Q: What chemical problem faces a small protein meant to bind the ribonuclease VapC from Blastochloris?

A: The site is a stretch of helices and loops where nonpolar side chains sit among arginines and acidic residues. A binder has to cover the greasy parts while leaving the charged groups with either partners or water.

Q: The target sequence is: MFVLDTNVVSELMRPAPEPRVFEWVDAISRNDLFIAVFTQCEILLGIAKMPHGARRDVLAARAGIMFSDRFHGRILAFDSLAAVHYVDIFTSRGKLGRPIALFDAGIAAIARANGMAMVTRNVKDFHGVGLDIIDPWSA

The starting design, an 85-residue minibinder, is: MSEEEVEELRELLDRLLEAIDRLEEIIDDSEEDAREAADLLREYAESIRERLDAGELSGERIRDFARELRALIRLFRDFIEEREQ

Computed backbone of the complex, before any changes:
């Protein structure tokens, strides 16, 4: 089971995604692909900042279908267990002098709490957080 | 994956591209945002068609795209109707 980071989801939303990324994701059953609620937040925020118009409406419709259909029941919440993992990740990285961004720590905490691998382009951002990390651009 | 599902997705791609063509016929040069939306979805539809024709889509993905294209066709129909009113 895999949590897709925001950069993977954003790539899949491009009109013509990178073939390696598309093919890696397509080879995996939809039931094994998840996103964290923070990825949903980041995508919705990006669309909300766009000027009103048809282009925004198209991207909003595509994001809405992706969340309600493709990822139906597979958008992972930040719950009490994830909070425990979040504190461990955040403080461990701070002690190493390698602070992690808040959203990245939240996504990693959710993935770790659910025993899932993380799929991301930014392997270095998740170094040492106790996750199996997959880079679909290099896979 | 059935030939019926592949054919259905092809028909939906054709319908979306026809709706995009229709929108482009009725918008003028000053409607840059609508043109950008049409360009975005055309590139998307053509990318899907290329993969479908190459046999590079799983059955799950074909079904996912079919559901998405039905919704996008409805959205473009609404854009066209708003401009023809």
């Amino acid at each position: 089971m895999f949590v897709l980071d925001t950069n993977v989801v954003s790539e899949l939303m491009r009109p013509a995604p990178e073939p390696r990324v598309f093919e890696w994701v397509d080879a995996i059953s939809r039931n094994d692909l998840f996103i964290a609620v923070f990825t949903q937040c980041e995508i919705l925020l990006g669309i909300a900042k766009m000027p009103h118009g048809a282009r925004r409406d198209v991207l909003a419709a595509r994001a809405g279908i992706m969340f309600s259909d493709r990822f139906h029941g597979r958008i992972l919440a930040f719950d009490s267990l994830a909070a425990v993992h979040y504190v461990d990740i955040f403080t461990s990285r701070g002690k190493l002098g390698r602070p992690i961004a808040l959203f990245d720590a939240g996504i990693a905490a959710i993935a770790r709490a659910n025993g899932m691998a993380m799929v991301t382009r930014n392997v270095k951002d998740f170094h040492g957080v106790g996750l199996d990390i997959i880079d679909p651009w290099s896979a | 994956m059935s030939e019926e599902e592949v054919e259905e997705l092809r028909e939906l791609l054709d319908r979306l591209l026809e709706a995009i063509d229709r929108l482009e016929e009725i918008i003028d040069d000053s409607e840059e945002d609508a043109r950008e939306a049409a360009d975005l979805l055309r590139e998307y539809a053509e990318s899907i068609r290329e993969r479908l024709d190459a046999g590079e889509l799983s059955g799950e993905r074909i079904r996912d795209f079919a559901r998405e294209l039905r919704a996008l066709i409805r959205l473009f129909r609404d854009f066209i109707e708003e401009r023809e009113q």

How does it sit on the target, and how is that known?

A: Its second and third helices, and the loop between them, lie across the site. Every structure and binding outcome here comes from computation, with nothing measured. Each variant carries edits to the binder and is compared with the reference, the best design up to that point.

Q: What does p.Leu75Asn do?

A: It ranks lower than the starting design. Leu75, on the binder's third helix, rests against target Asp57 and Val58, whereas asparagine only grazes target Ala61. A small polar amide is probably a poor cover for the valine.

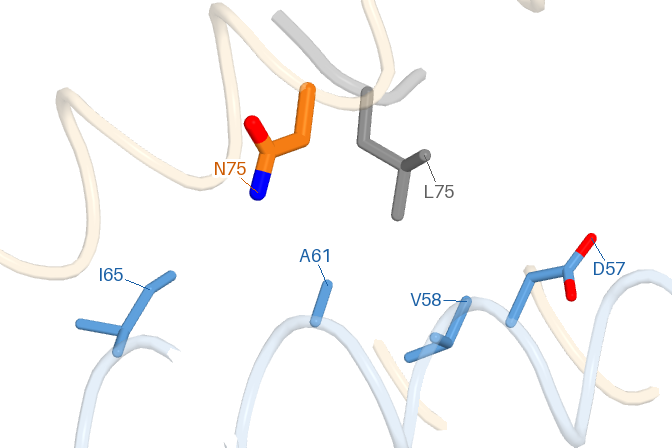
The p.Leu75Asn edit near target Asp57, Val58 and Ala61, with the old side chain gray, the new one orange and target residues blue. Throughout, dashed lines are the polar contacts of just the one model drawn; some don't hold up in repeat predictions, and the text doesn't count them.

Q: And p.Leu72Gly, one turn back along that helix?

A: This is expected to be a much weaker binder. Leu72 lies against target Arg62, while glycine makes no lasting contact, and binder Leu41 also loses target Val58. Removing the side chain likely leaves a hollow, and glycine tends to loosen a helix.

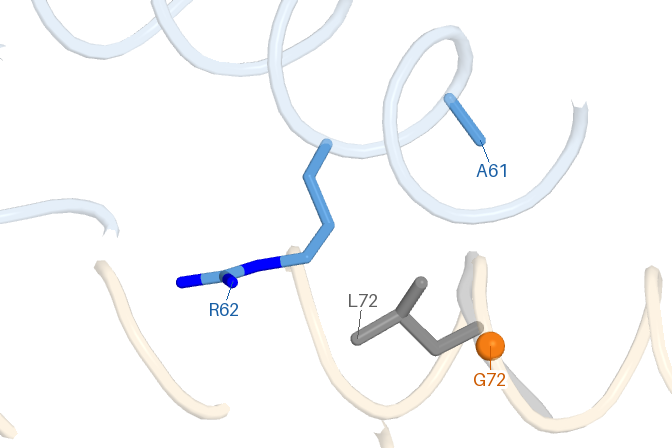
The p.Leu72Gly edit beside target Ala61 and Arg62.

Q: How does p.Phe79Tyr fare?

A: It scores about level with the reference and is not kept. Near the end of the third helix, either ring meets target Ala54 and Asp57. Tyrosine adds a hydrogen bond to that aspartate, perhaps worth little because water can serve the acid just as well.

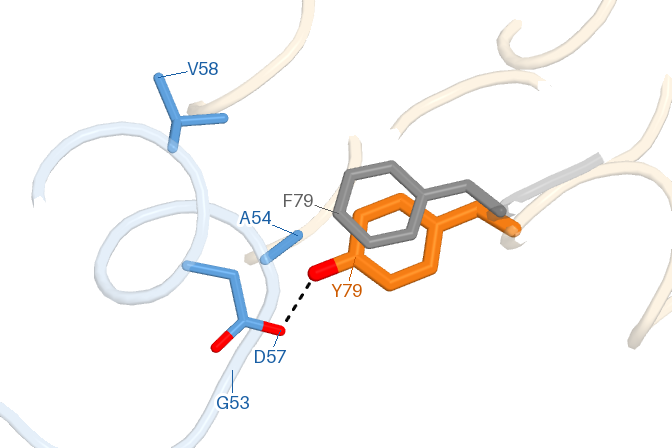
The p.Phe79Tyr edit with target Ala54, Asp57 and Val58.

Q: What about p.Arg51Lys + p.Arg61Tyr?

A: The pair underperforms in silico. Lysine, on the binder's second helix, preserves the contact with target Phe22. On the third, tyrosine still touches target Asp26 and Arg70 and reaches Phe22, but gives up arginine's salt bridge to Asp26, along with its likely repulsion from Arg70. Leaving Asp26 without that polar partner may be costly, though neither edit can be blamed separately.

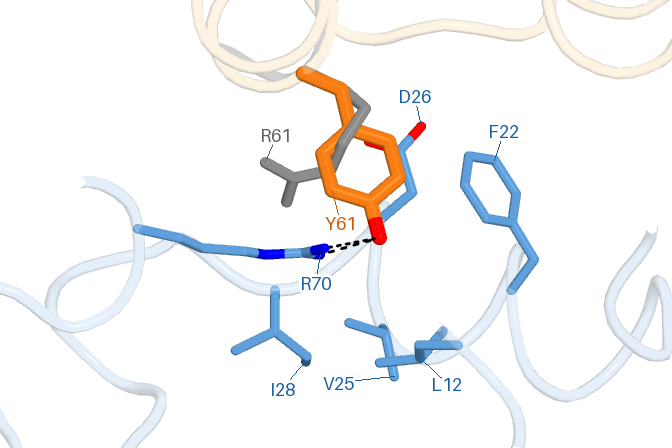
The p.Arg61Tyr edit among target Phe22, Asp26 and Arg70.

Q: What comes of p.Glu43Met?

A: The ranking is essentially unchanged. Glutamate and methionine both lean on target Pro15 from the second helix, so this contact seems to need neither a charge nor a greasier side chain. Glu43 stays.

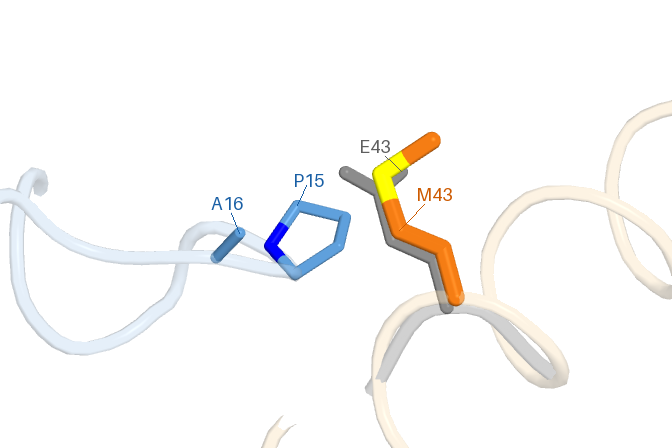
The p.Glu43Met edit next to target Pro15 and Ala16.

Q: How does p.Glu60Phe compare?

A: It ranks alongside the reference, without replacing it. At the start of the third helix, Glu60 touches target Arg30 and hydrogen-bonds to its backbone. Phenylalanine forfeits the bond but lies against target Ser29 and Arg30, plausibly an even trade.

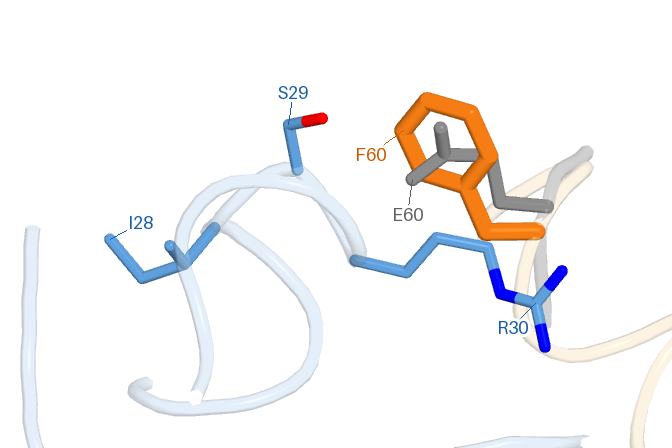
The p.Glu60Phe edit by target Ser29 and Arg30.

Q: And p.Asp64Phe?

A: It scores above the starting design and becomes the reference. Asp64, on the third helix, forms a salt bridge with target Arg30; the ring instead settles against target Ile65 and Arg70. Elsewhere, binder Arg61 gains target Phe22, and binder Phe76 takes over from Leu41 at target Val58. Covering an isoleucine and part of an arginine is probably worth more than an ion pair competing with water.

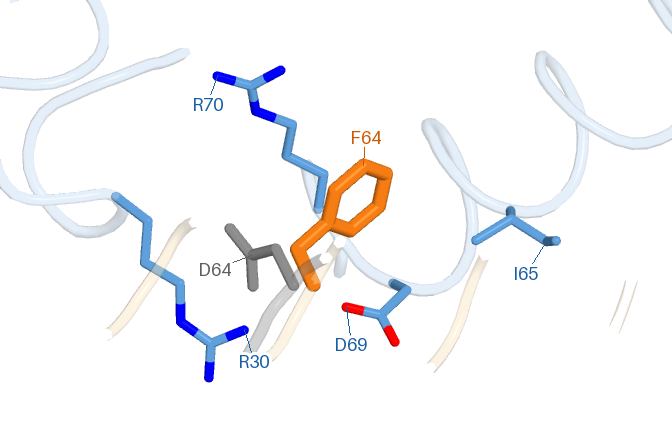
The p.Asp64Phe edit with target Arg30, Ile65 and Arg70.

Q: What happens with p.Leu72Phe?

A: It falls far below the new reference in score. Phenylalanine meets target Arg62 just as leucine does, but the neighbors shift: binder Leu40 picks up target Leu59, and Leu41 displaces Phe76 at target Val58. The contacts do not explain so large a drop. With the glycine result, it suggests a space fitted closely to leucine.

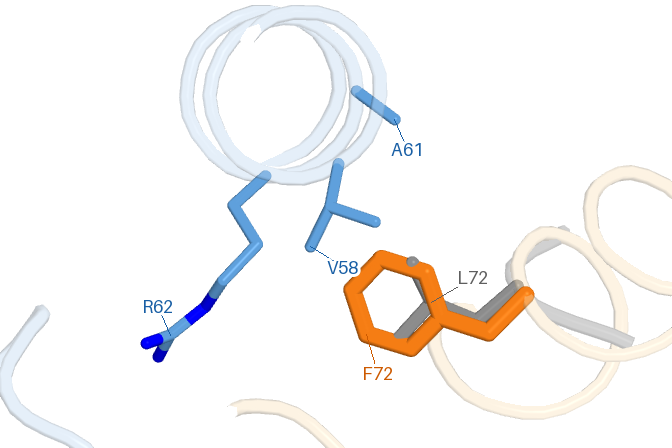
The p.Leu72Phe edit near target Val58, Ala61 and Arg62.

Q: What does p.Tyr44Leu do?

A: A much weaker binder is expected, and no reliable bound arrangement emerges. Tyr44 reaches from the second helix to target Pro15 and Arg62, hydrogen-bonding to the latter. Leucine is shorter and has no hydroxyl, which may matter in this particular design, but there are no trustworthy new contacts to check.

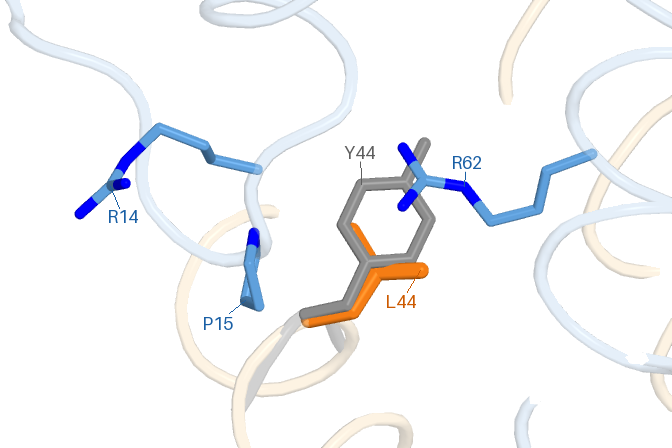
The p.Tyr44Leu edit, overlaid on the earlier design's pose, with target Arg14, Pro15 and Arg62.

Q: How about p.Glu60Asp + p.Arg61Ser?

A: This variant outperforms the reference in silico, so both edits are carried forward with Phe64. Aspartate retains the contact and backbone hydrogen bond with target Arg30. Serine gives up touching target Phe22 and swaps the salt bridge to target Asp26 for a hydrogen bond, while removing a positive charge near target Arg70. Binder Glu36 also gains a salt bridge to target Arg55. Relieving repulsion while still partnering Asp26 is a plausible reason, but the credit belongs to the pair.

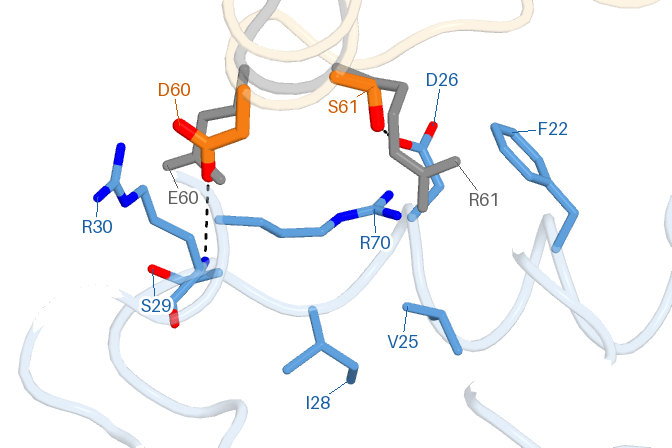
The p.Glu60Asp and p.Arg61Ser edits near target Asp26, Arg30 and Arg70.

Q: What is the result of p.Arg51Pro + p.Glu68Asp?

A: It ranks far lower, with no dependable placement on the target. In the reference, binder Arg51 touches target Phe22, and Glu68, on the third helix, forms a salt bridge with target Arg62. Proline could disrupt the second helix, and aspartate could be too short for the bridge; either or both may be responsible.

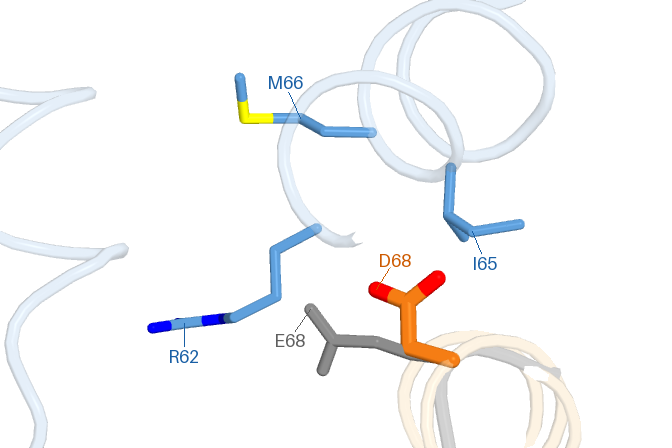
The p.Glu68Asp edit, superimposed on the earlier design's pose, with target Arg62, Ile65 and Met66.

Q: And p.Tyr44Phe + p.Ala71Val?

A: Together they score about the same as the reference and are not adopted. Phenylalanine keeps target Pro15 and Arg62 without the hydrogen bond. On the third helix, alanine's contact with target Ile65 becomes valine's light brush against Ala61 and Ile65, while binder Phe64 adds target Met66 and Asp69. The tyrosine hydroxyl appears dispensable here, although gains elsewhere could mask its loss.

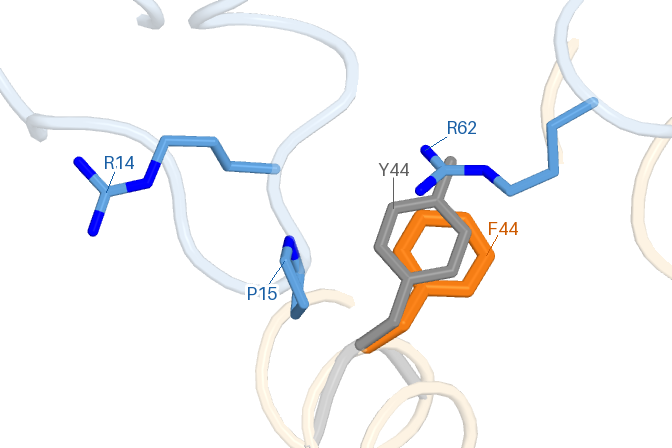
The p.Tyr44Phe edit beside target Arg14, Pro15 and Arg62.

Q: What about p.Tyr44Leu + p.Arg67Ala?

A: It ranks about even with the reference, which stays in place. This time leucine reaches target Pro15 and Arg62. Alanine, on the third helix, loses the salt bridge to target Asp69 and only skims that residue and Ile65. Binder Ser47 gains a hydrogen bond to the backbone of target Pro15, and binder Leu41 regains target Val58. So a ring at binder position 44 is not always required. The different outcome from the earlier leucine variant could reflect Ala67, the intervening Asp60 and Ser61, or uncertainty in the prediction.

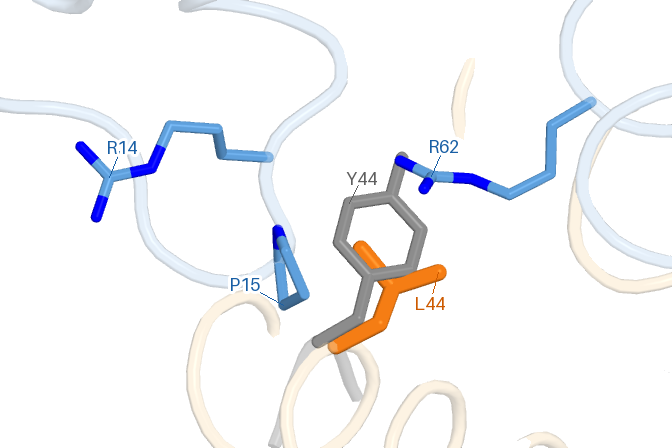
The p.Tyr44Leu edit with target Arg14, Pro15 and Arg62.

Q: How does p.Leu72Glu fare?

A: It underperforms badly in silico, yielding no convincing complex. An acid beside target Arg62 might look attractive, but binder Glu68 already pairs with that arginine. Leucine probably supplies a snug nonpolar fit, which would account for glycine, phenylalanine and glutamate all doing so poorly.

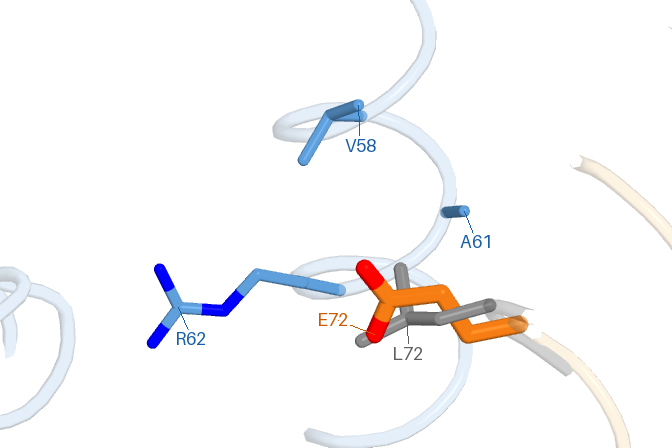
The p.Leu72Glu edit, placed on the earlier design's pose, near target Val58, Ala61 and Arg62.

Q: What does p.Asp33Arg do?

A: It scores far below the reference. From the second helix, Asp33 touches target Gly53 and Arg55 and hydrogen-bonds to the backbone of Ala54 and Arg55. This resembles a helix cap, in which a carboxylate accepts bonds from the free amide groups at the start of a target helix. Arginine cannot play that part and touches only target Pro51. Binder Glu36 also loses its salt bridge to target Arg55.

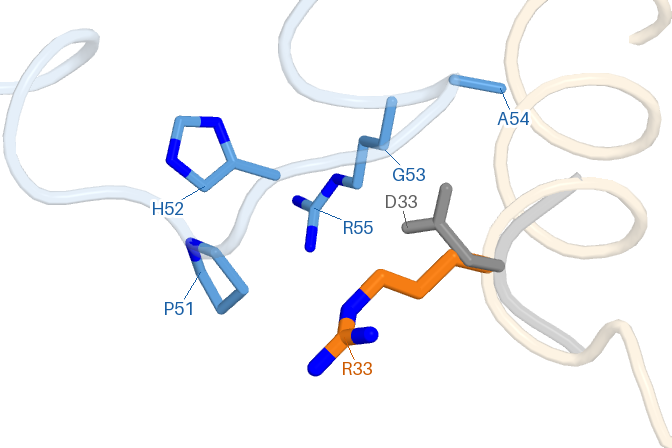
The p.Asp33Arg edit with target Pro51, Gly53, Ala54 and Arg55.

Q: And p.Leu75Glu?

A: This one is expected to be a far weaker binder. Glutamate loses target Val58 and makes only glancing contact with target Asp57, a like charge. Binder Asp33, Glu36 and Ala37 each lose an interaction with target Arg55 too. As with asparagine, the nonpolar cover is gone, and repulsion probably adds to the cost.

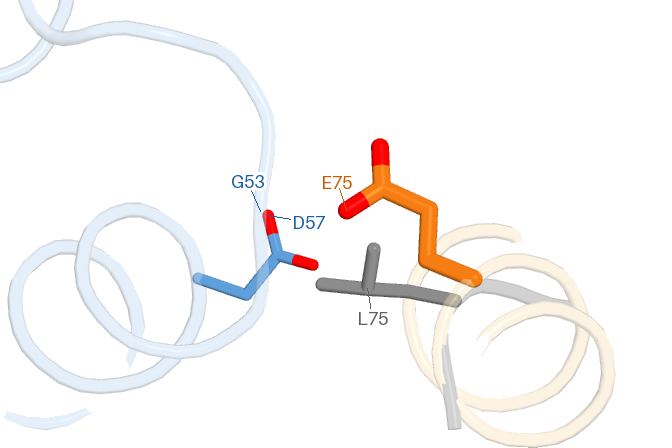
The p.Leu75Glu edit near target Gly53 and Asp57, with the old binder overlaid on the new pose.

Q: What comes of p.Glu36Arg + p.Ala37Gln?

A: The variant ranks much lower, and its position on the target is unresolved. In the reference's second helix, Glu36 pairs with target Arg55, and Ala37 sits against target Ala54 and Arg55. Charge reversal could repel the arginine, and glutamine could crowd a close approach, but their effects cannot be separated.

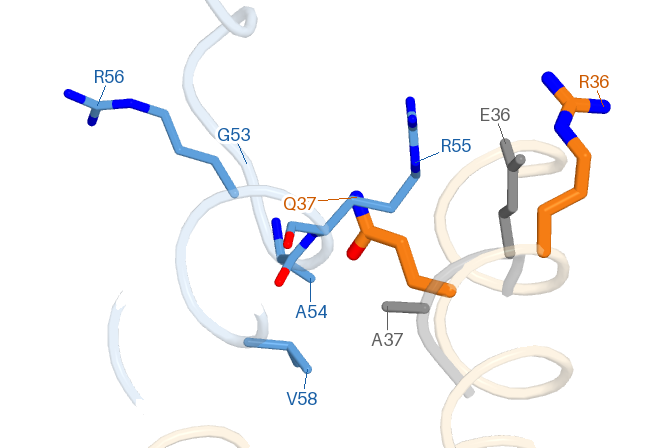
The p.Glu36Arg and p.Ala37Gln edits, superimposed on the earlier design's pose, by target Ala54, Arg55 and Val58.

Q: How does p.Arg51Ile compare?

A: Its score is far below the reference's, with no reliable binding geometry. Arginine's long, flexible chain lies against target Phe22, a contact that lysine also makes. Isoleucine is shorter and branches near the backbone, so it may lack the reach or shape, and it has no positive charge to offer the ring.

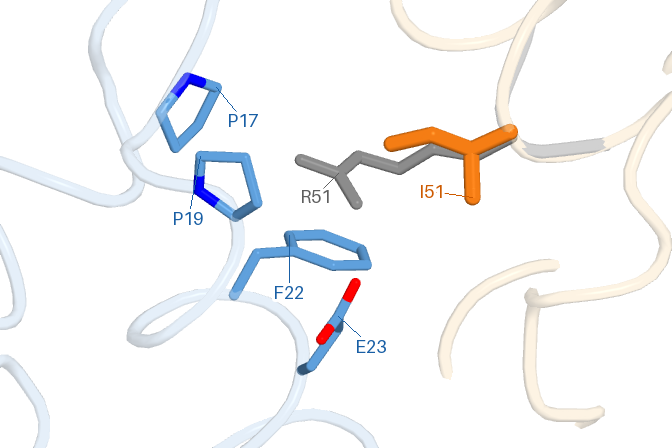
The p.Arg51Ile edit, overlaid on the earlier design's pose, near target Pro19, Phe22 and Glu23.

Q: What about p.Tyr44Met + p.Phe65Tyr?

A: It underperforms by a wide margin in silico, and the bound arrangement is uncertain. Methionine replaces the ring that spans target Pro15 and Arg62, while tyrosine adds a hydroxyl to the third-helix ring touching target Phe22. That hydroxyl might be buried without a partner, but given the mixed results at binder position 44, either edit could be the cause.

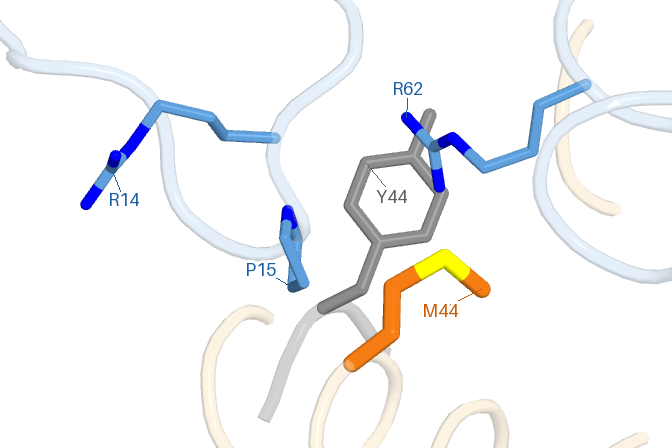
The p.Tyr44Met edit near target Arg14, Pro15 and Arg62.

Q: Which design comes out best overall?

A: The one carrying p.Glu60Asp + p.Arg61Ser + p.Asp64Phe. It ranks far higher than the starting design, and its interface is predicted with confidence. Its sequence is: MSEEEVEELRELLDRLLEAIDRLEEIIDDSEEDAREAADLLREYAESIRERLDAGELSGDSIRFFARELRALIRLFRDFIEEREQ

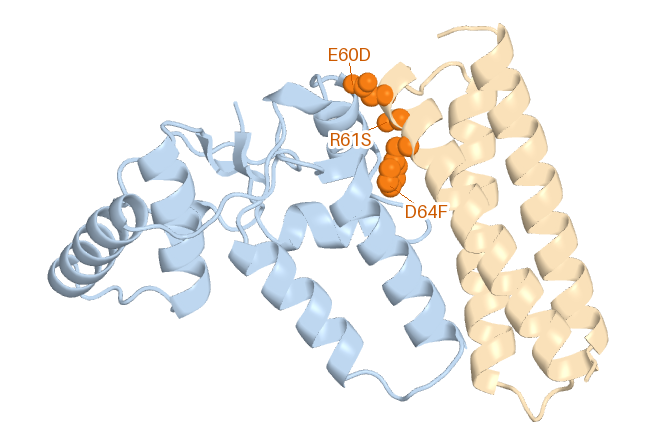
The whole final complex, with the target pale blue, the binder pale orange and the side chains that differ from the start as orange spheres.

Q: What does this target want from a binder?

A: The predictions favor well-fitted nonpolar side chains along the binder's third helix: Phe64 against target Ile65 and Arg70, Leu72 against target Arg62, and Leu75 over target Val58. They also favor Asp33 capping the target backbone at Ala54 and Arg55, and a long side chain such as Arg51 on target Phe22. Binder Asp60 and Ser61, supported as a pair, provide compact hydrogen bonds to target Arg30 and Asp26.

Binder Glu36 and Glu68 opposite target arginines, the small Ala37, and Phe65 on target Phe22 seem worth preserving, though each changes only in combination. Tyrosine is the safest choice at binder position 44, where tolerance seems to depend on context. Binder positions 43, 60 and 79 show some latitude.

The predictions argue against polar residues at binder position 75, a much smaller, larger or charged residue at 72, isoleucine at 51, and reversing the charge at 33.